Client: My target is a YCII-related domain-containing protein from Acidimicrobiaceae: MRVIVHLTPGPNWIDGKSVYEQGEPMEAHLASMRRHYDEGSLLLGGPYEGHNGGIAVLEVNDLRHAAIIMNEDPGVVAGVLVYELRQHVSIFDAFAGVRTDVNVAQLHTATGDL

My starting minibinder is: MKRFVVVVIDESGGKNGAKQVANVMIPDSSVRAEVEKAKAKYRALYGDRVSFDVEETETVVRVFVYIS

Structure prediction before any mutation:
């Protein structure tokens, strides 16, 4: 199941500062997202240009699994980020075509440049 | 102190979305009251279409609200 995560500034976001200036909670968030990416649960993620917040695309079993990942996220725990989840069906997918079995992260790692 | 989290997972009408509606620190003595208050709120709103799953650790309590 693909889940879109819409991330926006939470109540503890430092107003008037960029995503790069939020301090330790944001650094811990990035480290957590890196682990999910390395494990294959995060397919795509990053901040918006010119707006506070960002998007992530998760590959998970269900919405509860996605919610647990995000509830345990250090940026969310600290209240610097808040999330909203939507189940997604990728009709158009330029990395792997429409409704492919091939994970883009696995494809990159499978080309042998480890 | 314990972190009190409420997550609404809305599967009604094919919506298939979720959001966190609470993320606050509460006294350990308030946990049971806050959990029952959250359950009562969503039972009043959705009746038989709502169910709950509560996860509690030493540091966090999470109430999952499932709307069908």
């Amino acid at each position: 199941m693909r889940v879109i995560v819409h991330l926006t500034p939470g109540p503890n976001w430092i107003d008037g500062k960029s995503v790069y200036e939020q301090g330790e909670p944001m650094e811990a968030h990035l480290a957590s997202m890196r682990r999910h990416y390395d494990e294959g649960s995060l397919l795509l993620g990053g901040p918006y240009e010119g707006h506070n917040g960002g998007i992530a695309v998760l590959e998970v079993n269900d919405l509860r699994h996605a919610a647990i990942i995000m509830n345990e996220d250090p940026g969310v725990v600290a209240g610097v980020l808040v999330y909203e989840l939507r189940q997604h069906v990728s009709i158009f997918d330029a990395f792997a075509g429409v409704r492919t079995d091939v994970n883009v992260a696995q494809l990159h790692t499978a080309t042998g440049d480890l | 102190m314990k972190r009190f989290v409420v997550v609404v997972i809305d599967e009604s009408g094919g919506k298939n979305g979720a959001k966190q509606v609470a993320n606050v620190m509460i006294p350990d003595s308030s946990v049971r009251a806050e959990v029952e208050k959250a359950k009562a709120k969503y039972r009043a709103l959705y009746g038989d279409r709502v169910s709950f799953d509560v996860e509690e650790t030493e540091t966090v309590v999470r109430v999952f609200v499932y709307i069908s």

How does it sit?

Consultant: These structures and binding effects are computed, not measured, and may be mistaken. The binder's second strand pairs with a target strand, Asn16 with target Gln87 and Ala18 with target Leu85. Binder Gln20 rests on target Tyr83, while binder Arg3 and Asn23 hydrogen-bond to the backbone of target Asn71 and Val76.

The sheet also covers a target helix. Binder Ile9 touches target Leu63 and Arg64, and binder Phe64 touches target Arg64 and Ile68. That arginine forms salt bridges with binder Asp53 and Glu55 and a hydrogen bond with Tyr66. Binder Arg62 pairs with target Glu72.

Client: What does Q20L/R62H do?

Consultant: It is predicted to bind better and becomes the working design. Leu20 still lies against target Tyr83, where a nonpolar side chain plausibly suits the ring. His62 trades the salt bridge for packing and a hydrogen bond with target Asn71. Binder Val5 and Val7 also gain contact with target Asn71 and Ala67, respectively. Either mutation could be responsible.

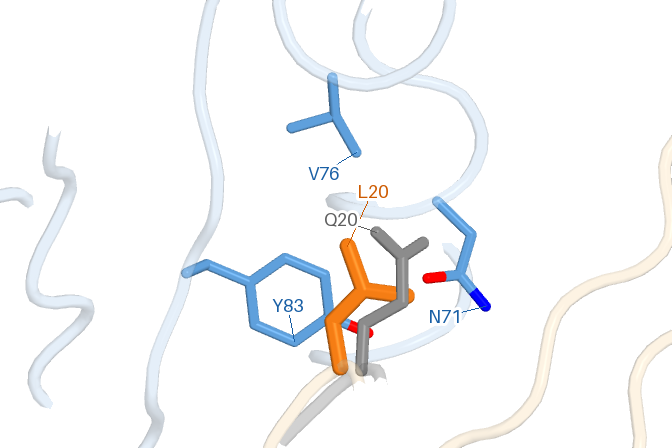
Q20L near target Asn71, Val76 and Tyr83, with the old side chain gray, the new one orange and target residues blue. Here and below, any dashes link polar atoms that lie close in one sampled model; only those that persist from model to model count as bonds in the text.

Client: And A18I/Y66W on that design?

Consultant: This variant is predicted to bind far worse. Ile18 keeps the strand pairing and adds contacts with target Leu63, Ala66, Ala67 and Tyr83. Trp66 leans on target Arg64, which Tyr66 only grazes in the working design. However, binder Val7 loses target Ala67, Ile9 loses target Arg64, and His62 loses its hydrogen bond. The added bulk may prop the sheet away from the helix.

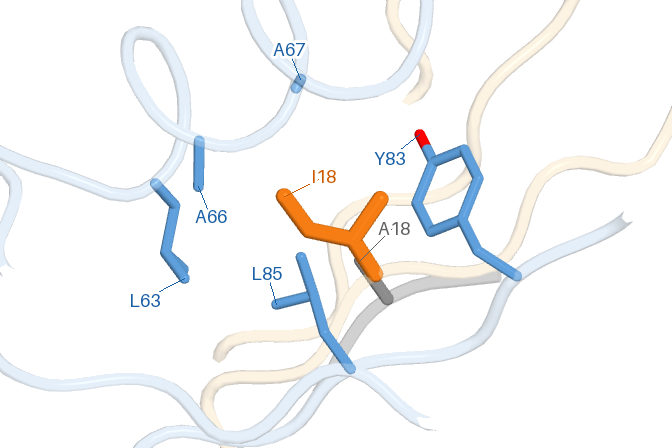
A18I among target Leu63, Ala66, Ala67, Tyr83 and Leu85.

Client: What about R3V/I9D/L20F/E55I?

Consultant: The prediction is much weaker binding, with no reliable placement of the binder. Val3 cannot supply the arginine's hydrogen bond, Ile55 cannot form a salt bridge, Asp9 puts charge beside target Leu63, and Phe20 adds bulk near target Tyr83. Any of these might matter.

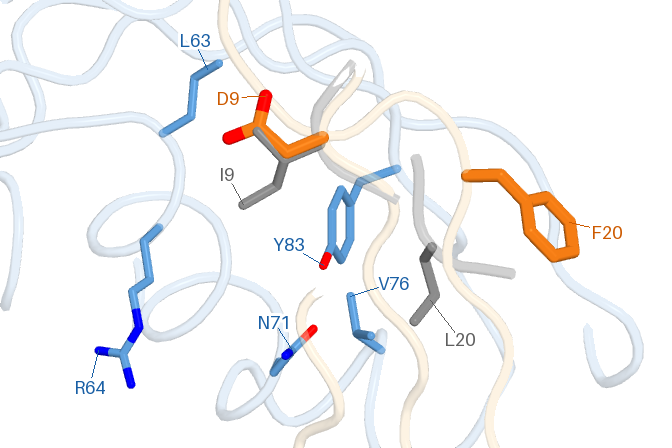
L20F and I9D overlaid on the earlier pose, with target Leu63, Arg64, Asn71, Val76 and Tyr83.

Client: How does L20H/E55P fare?

Consultant: It is predicted to bind worse. His20 keeps contact with target Tyr83, hydrogen-bonds to its backbone and reaches target Val82. Pro55, though, gives up the salt bridge to target Arg64 and removes a backbone NH from a strand. Those costs may outweigh the new contacts.

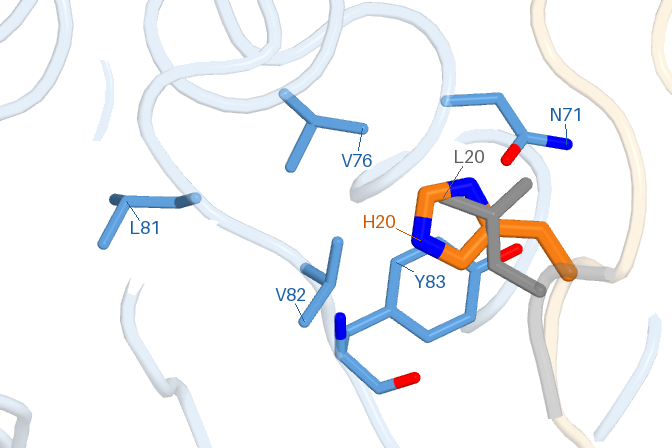
L20H beside target Asn71, Val76, Leu81, Val82 and Tyr83.

Client: Suppose I use V7T/L20V?

Consultant: That pair is predicted to weaken binding greatly. Thr7 exchanges nonpolar contact with target Ala67 for a hydrogen bond to target Asn71, while binder His62 loses its bond to that residue, perhaps through competition. Val20 still meets target Tyr83, but with a shorter side chain.

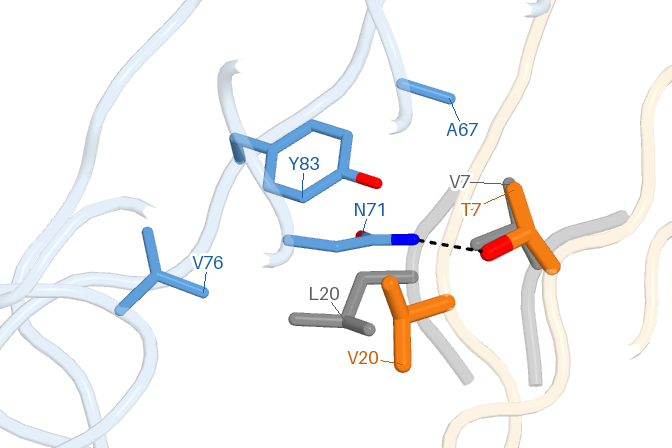
V7T and L20V with target Ala67, Asn71, Val76 and Tyr83.

Client: What happens with V7M/A18P/N23T/E55L?

Consultant: Binding is predicted to be far worse, and the binder shifts. Met7 reaches target Tyr83 and Leu55 finds target Ile68, but the Glu55 salt bridge is gone and Thr23 lets go of target Val76. Pro18 has no backbone NH to offer target Leu85, and the pairing there disappears, as does binder Asn16's with target Gln87. New contacts elsewhere apparently cannot replace that strand edge.

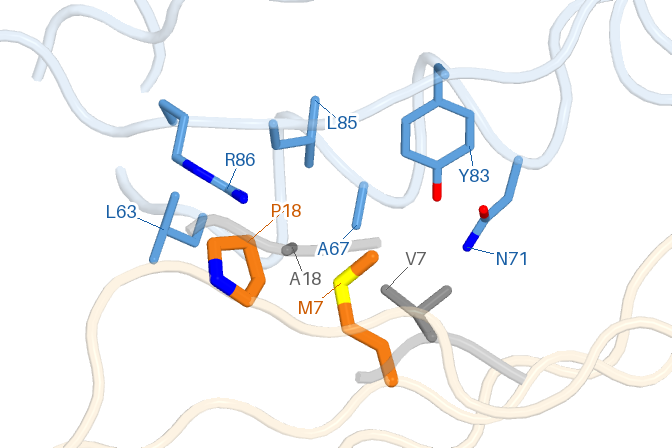
V7M and A18P with target Leu63, Ala67, Asn71, Tyr83, Leu85 and Arg86.

Client: And N16T/Y66L?

Consultant: This variant is predicted to bind worse. Thr16 preserves the backbone pairing with target Gln87 and touches target Leu63, but lacks the asparagine's additional hydrogen bond. Leu66 loses the tyrosine's faint contact with target Arg64. The missing hydrogen bond is a plausible cause, though not an isolated one.

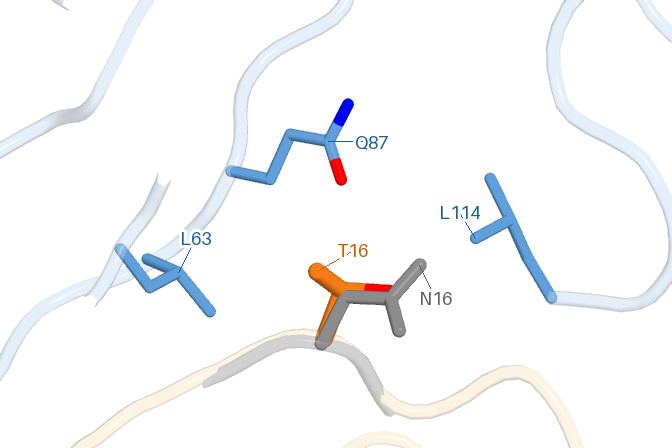
N16T near target Leu63, Gln87 and Leu114.

Client: What do you expect from A18G/N23R?

Consultant: Much weaker predicted binding. Gly18 hardly meets target Leu85 and loses the backbone pairing, perhaps because glycine makes a strand more flexible. Arg23 finds no lasting partner, whereas Asn23 bonds to target Val76. The second strand thus loses its hold in two places.

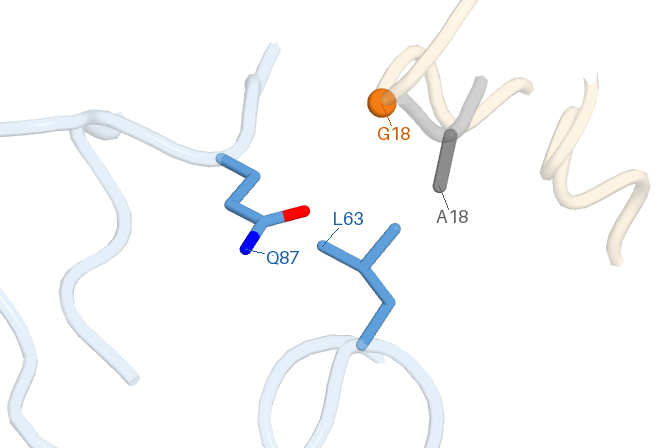
A18G with target Leu63 and Gln87, the old binder overlaid on the new pose.

Client: How about L20I/F64H?

Consultant: It is predicted to bind far worse, and no dependable pose emerges. Ile20 branches closer to the backbone than leucine, which may fit poorly at target Tyr83. His64 puts a smaller, polar ring where phenylalanine covers target Arg64 and Ile68.

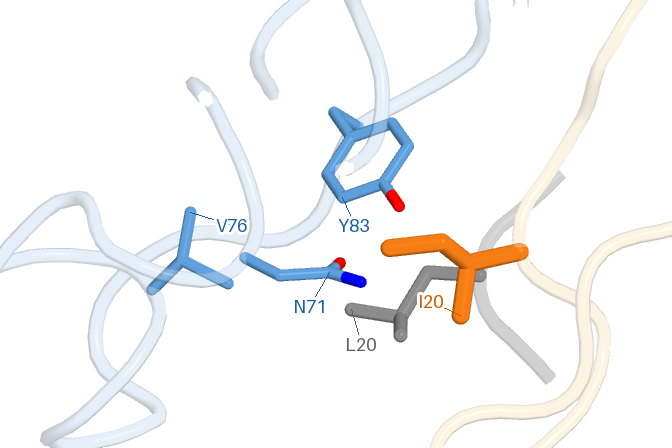
L20I overlaid on the earlier pose, near target Asn71, Val76 and Tyr83.

Client: And V7M/F64L?

Consultant: Together they are predicted to weaken binding sharply. Met7 extends from target Ala67 to Ile68 and Asn71, while Leu64 keeps target Arg64 but loses Ile68. Binder Val5 and His62 also lose their packing and hydrogen bond, respectively, with target Asn71. Methionine may crowd that spot, or leucine may cover too little of the helix.

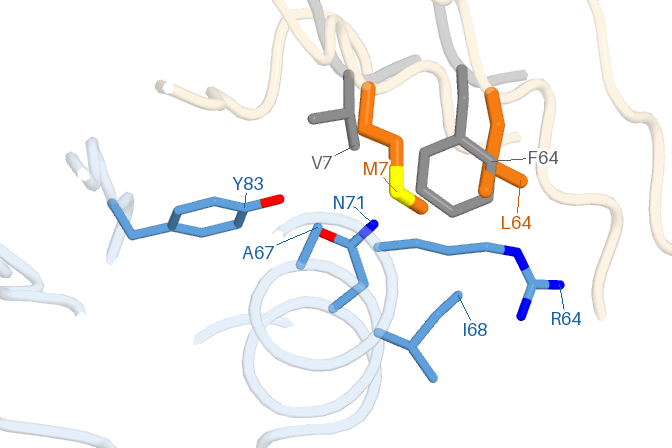
V7M and F64L with target Arg64, Ala67, Ile68, Asn71 and Tyr83.

Client: Where does I9M/A18R/L20M/N23Q land?

Consultant: It is predicted to bind far worse, without a trustworthy pose. Arg18 brings bulk and charge beside target Leu85, Gln23 lengthens the side chain that bonds to target Val76, and flexible methionines replace branched residues at target Leu63 and Tyr83. I cannot separate their effects.

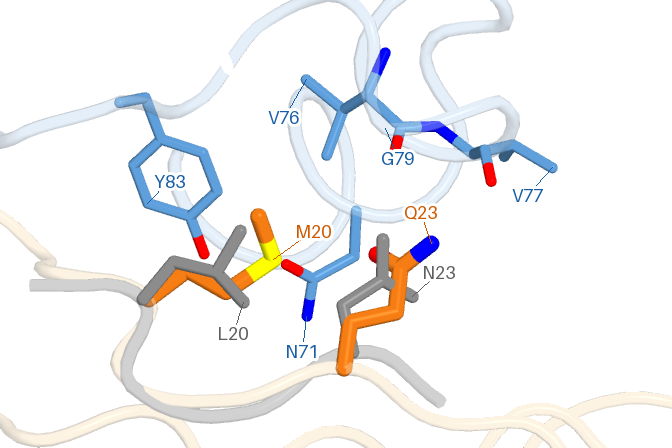
N23Q and L20M overlaid on the earlier pose, with target Asn71, Val76, Val77, Gly79 and Tyr83.

Client: What does F4L/A22K/T57G/H62E do?

Consultant: This variant is predicted to strengthen binding, so it becomes the working design. Glu62 keeps the hydrogen bond to target Asn71, though not the histidine's packing. Binder positions 4, 22 and 57 make no persistent target contact before or after.

Binder Leu20 now pairs its backbone with target Tyr83 and touches Val82, and binder Tyr66 regains its hydrogen bond to target Arg64, while Val7 loses target Ala67. The longer strand pairing may explain the gain, but no single mutation can take the credit.

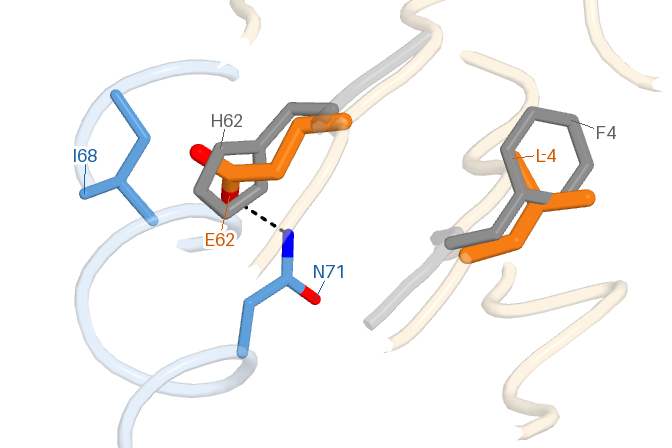
H62E and F4L, with target Ile68 and Asn71.

Client: From there, what about R3H/A18N/K19N/E62F?

Consultant: Predicted binding is far worse, and the binder's position becomes uncertain. His3 lacks the arginine's reach toward target Asn71 and Val77, and Phe62 has no side-chain group to hydrogen-bond with target Asn71. Asn18 is larger and more polar than alanine, and Asn19 replaces a lysine that only brushes target Tyr83.

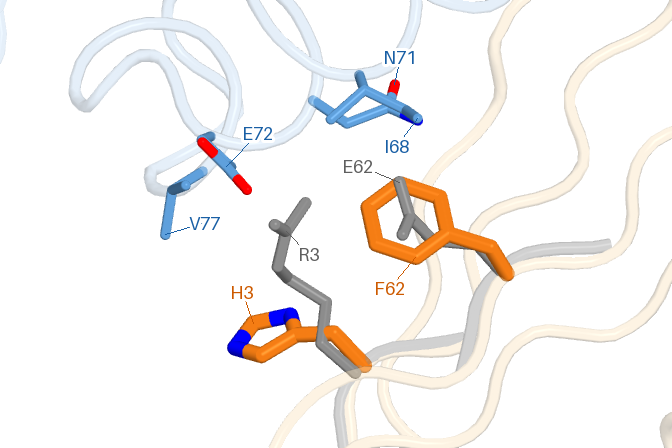
R3H and E62F overlaid on the earlier pose, with target Ile68, Asn71, Glu72 and Val77.

Client: And A18K/D53G?

Consultant: That is predicted to weaken binding severely, leaving no credible pose. Lys18 would push a long, charged side chain into the largely nonpolar space by target Leu85. Gly53 removes a salt bridge to target Arg64 and may loosen its own strand.

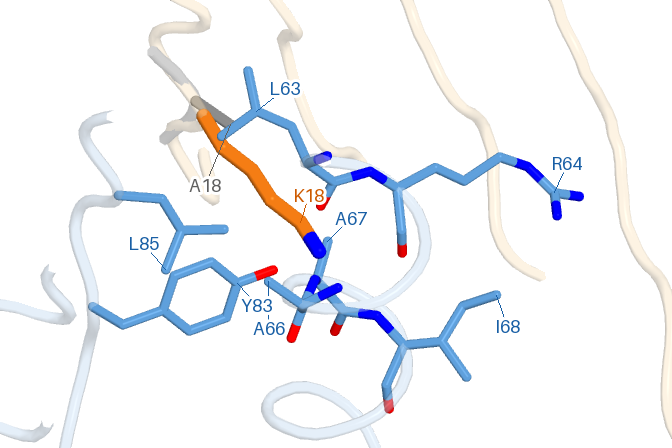
A18K overlaid on the earlier pose, among target Leu63, Arg64, Ala66, Ala67, Ile68, Tyr83 and Leu85.

Client: How does R3K/N23H compare?

Consultant: It is predicted to bind far worse. Lys3 hydrogen-bonds to the backbone of target Val77 instead of Asn71. His23 keeps the bond to target Val76 and adds packing against both valines, yet binder Leu20 loses its backbone pairing with target Tyr83. Rearranging this end of the interface may unzip the strand.

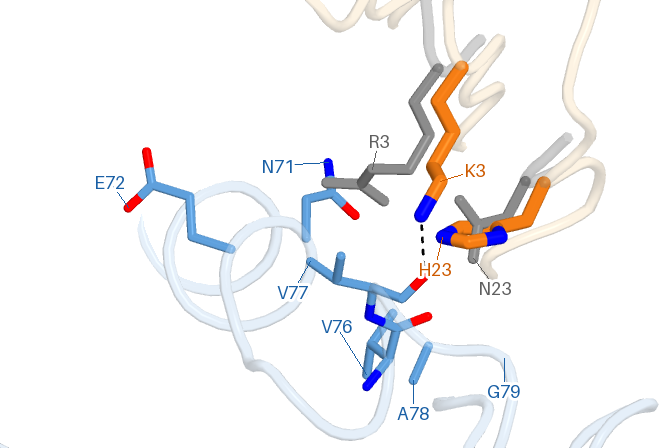
N23H and R3K with target Asn71, Glu72, Val76, Val77, Ala78 and Gly79.

Client: What about L20V/R43L/A44E/S68G?

Consultant: Again, much weaker binding is predicted. Val20 still touches target Tyr83 but loses the backbone pairing and target Val82, and binder Val5 leaves target Asn71. The other mutations, in the binder's helix and at its tail, have no steady contacts. That makes valine the likeliest cause, although effects on the fold remain possible.

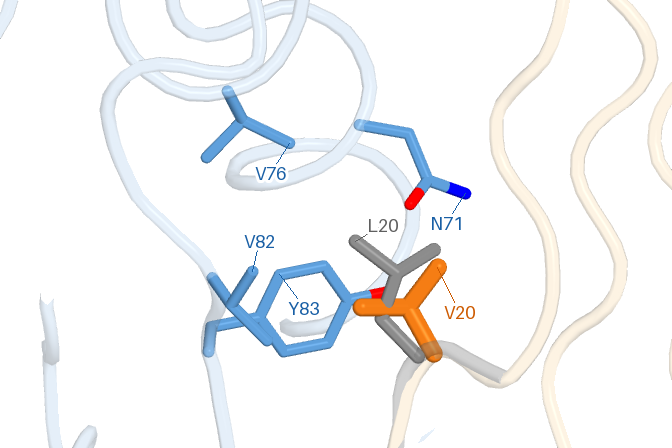
L20V beside target Asn71, Val76, Val82 and Tyr83.

Client: And L20K/E62Q?

Consultant: The pair is predicted to bind far worse, with no well-defined pose. Lys20 puts charge where leucine meets target Val82 and Tyr83. Gln62 loses the negative charge but could in principle still bond to target Asn71, so I suspect the lysine more.

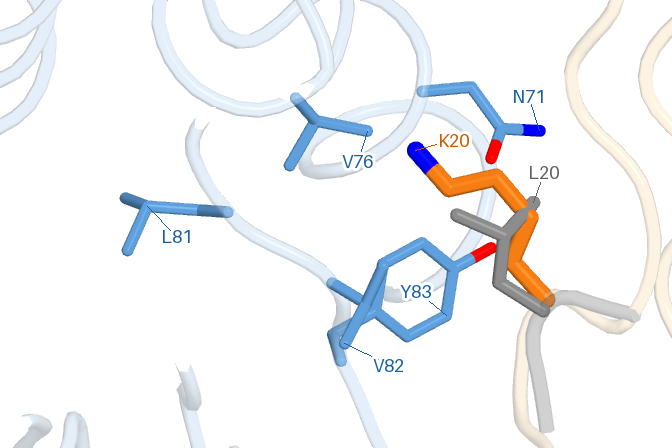
L20K overlaid on the earlier pose, with target Asn71, Val76, Leu81, Val82 and Tyr83.

Client: Which design is best overall?

Consultant: The one carrying F4L/Q20L/A22K/T57G/R62E. It is predicted to bind far better than the start, with a confidently modelled interface. Its sequence is: MKRLVVVVIDESGGKNGAKLVKNVMIPDSSVRAEVEKAKAKYRALYGDRVSFDVEEGETVVEVFVYIS

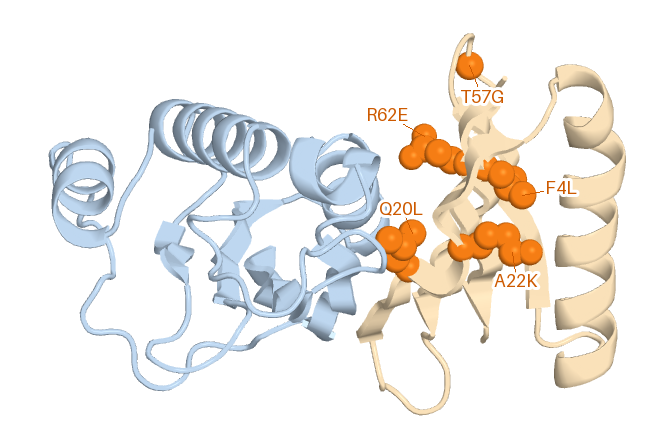
The final complex, with the target pale blue, the binder pale orange and side chains that differ from the start as orange spheres.

Client: So what does this target want?

Consultant: The predictions favor continuous strand pairing, with binder Asn16, Ala18 and Leu20 opposite target Gln87, Leu85 and Tyr83. That means an amide at 16, a small side chain other than glycine or proline at 18, and leucine's nonpolar shape at 20. Binder Arg3 and Asn23 secure one end through hydrogen bonds to the target's backbone.

Along the helix, they favor surrounding target Arg64 with acidic Asp53 and Glu55, nonpolar Ile9, and aromatic Phe64 and Tyr66. They also favor valines at binder positions 5 and 7, and a hydrogen-bonding partner for target Asn71 at 62, glutamate in the best design.

They disfavor added bulk at binder positions 7 and 18, positive charge at 18 or 20, removal of the acids, and extra contacts gained at the cost of strand pairing. Every variant combines mutations, so each single-position preference remains an inference.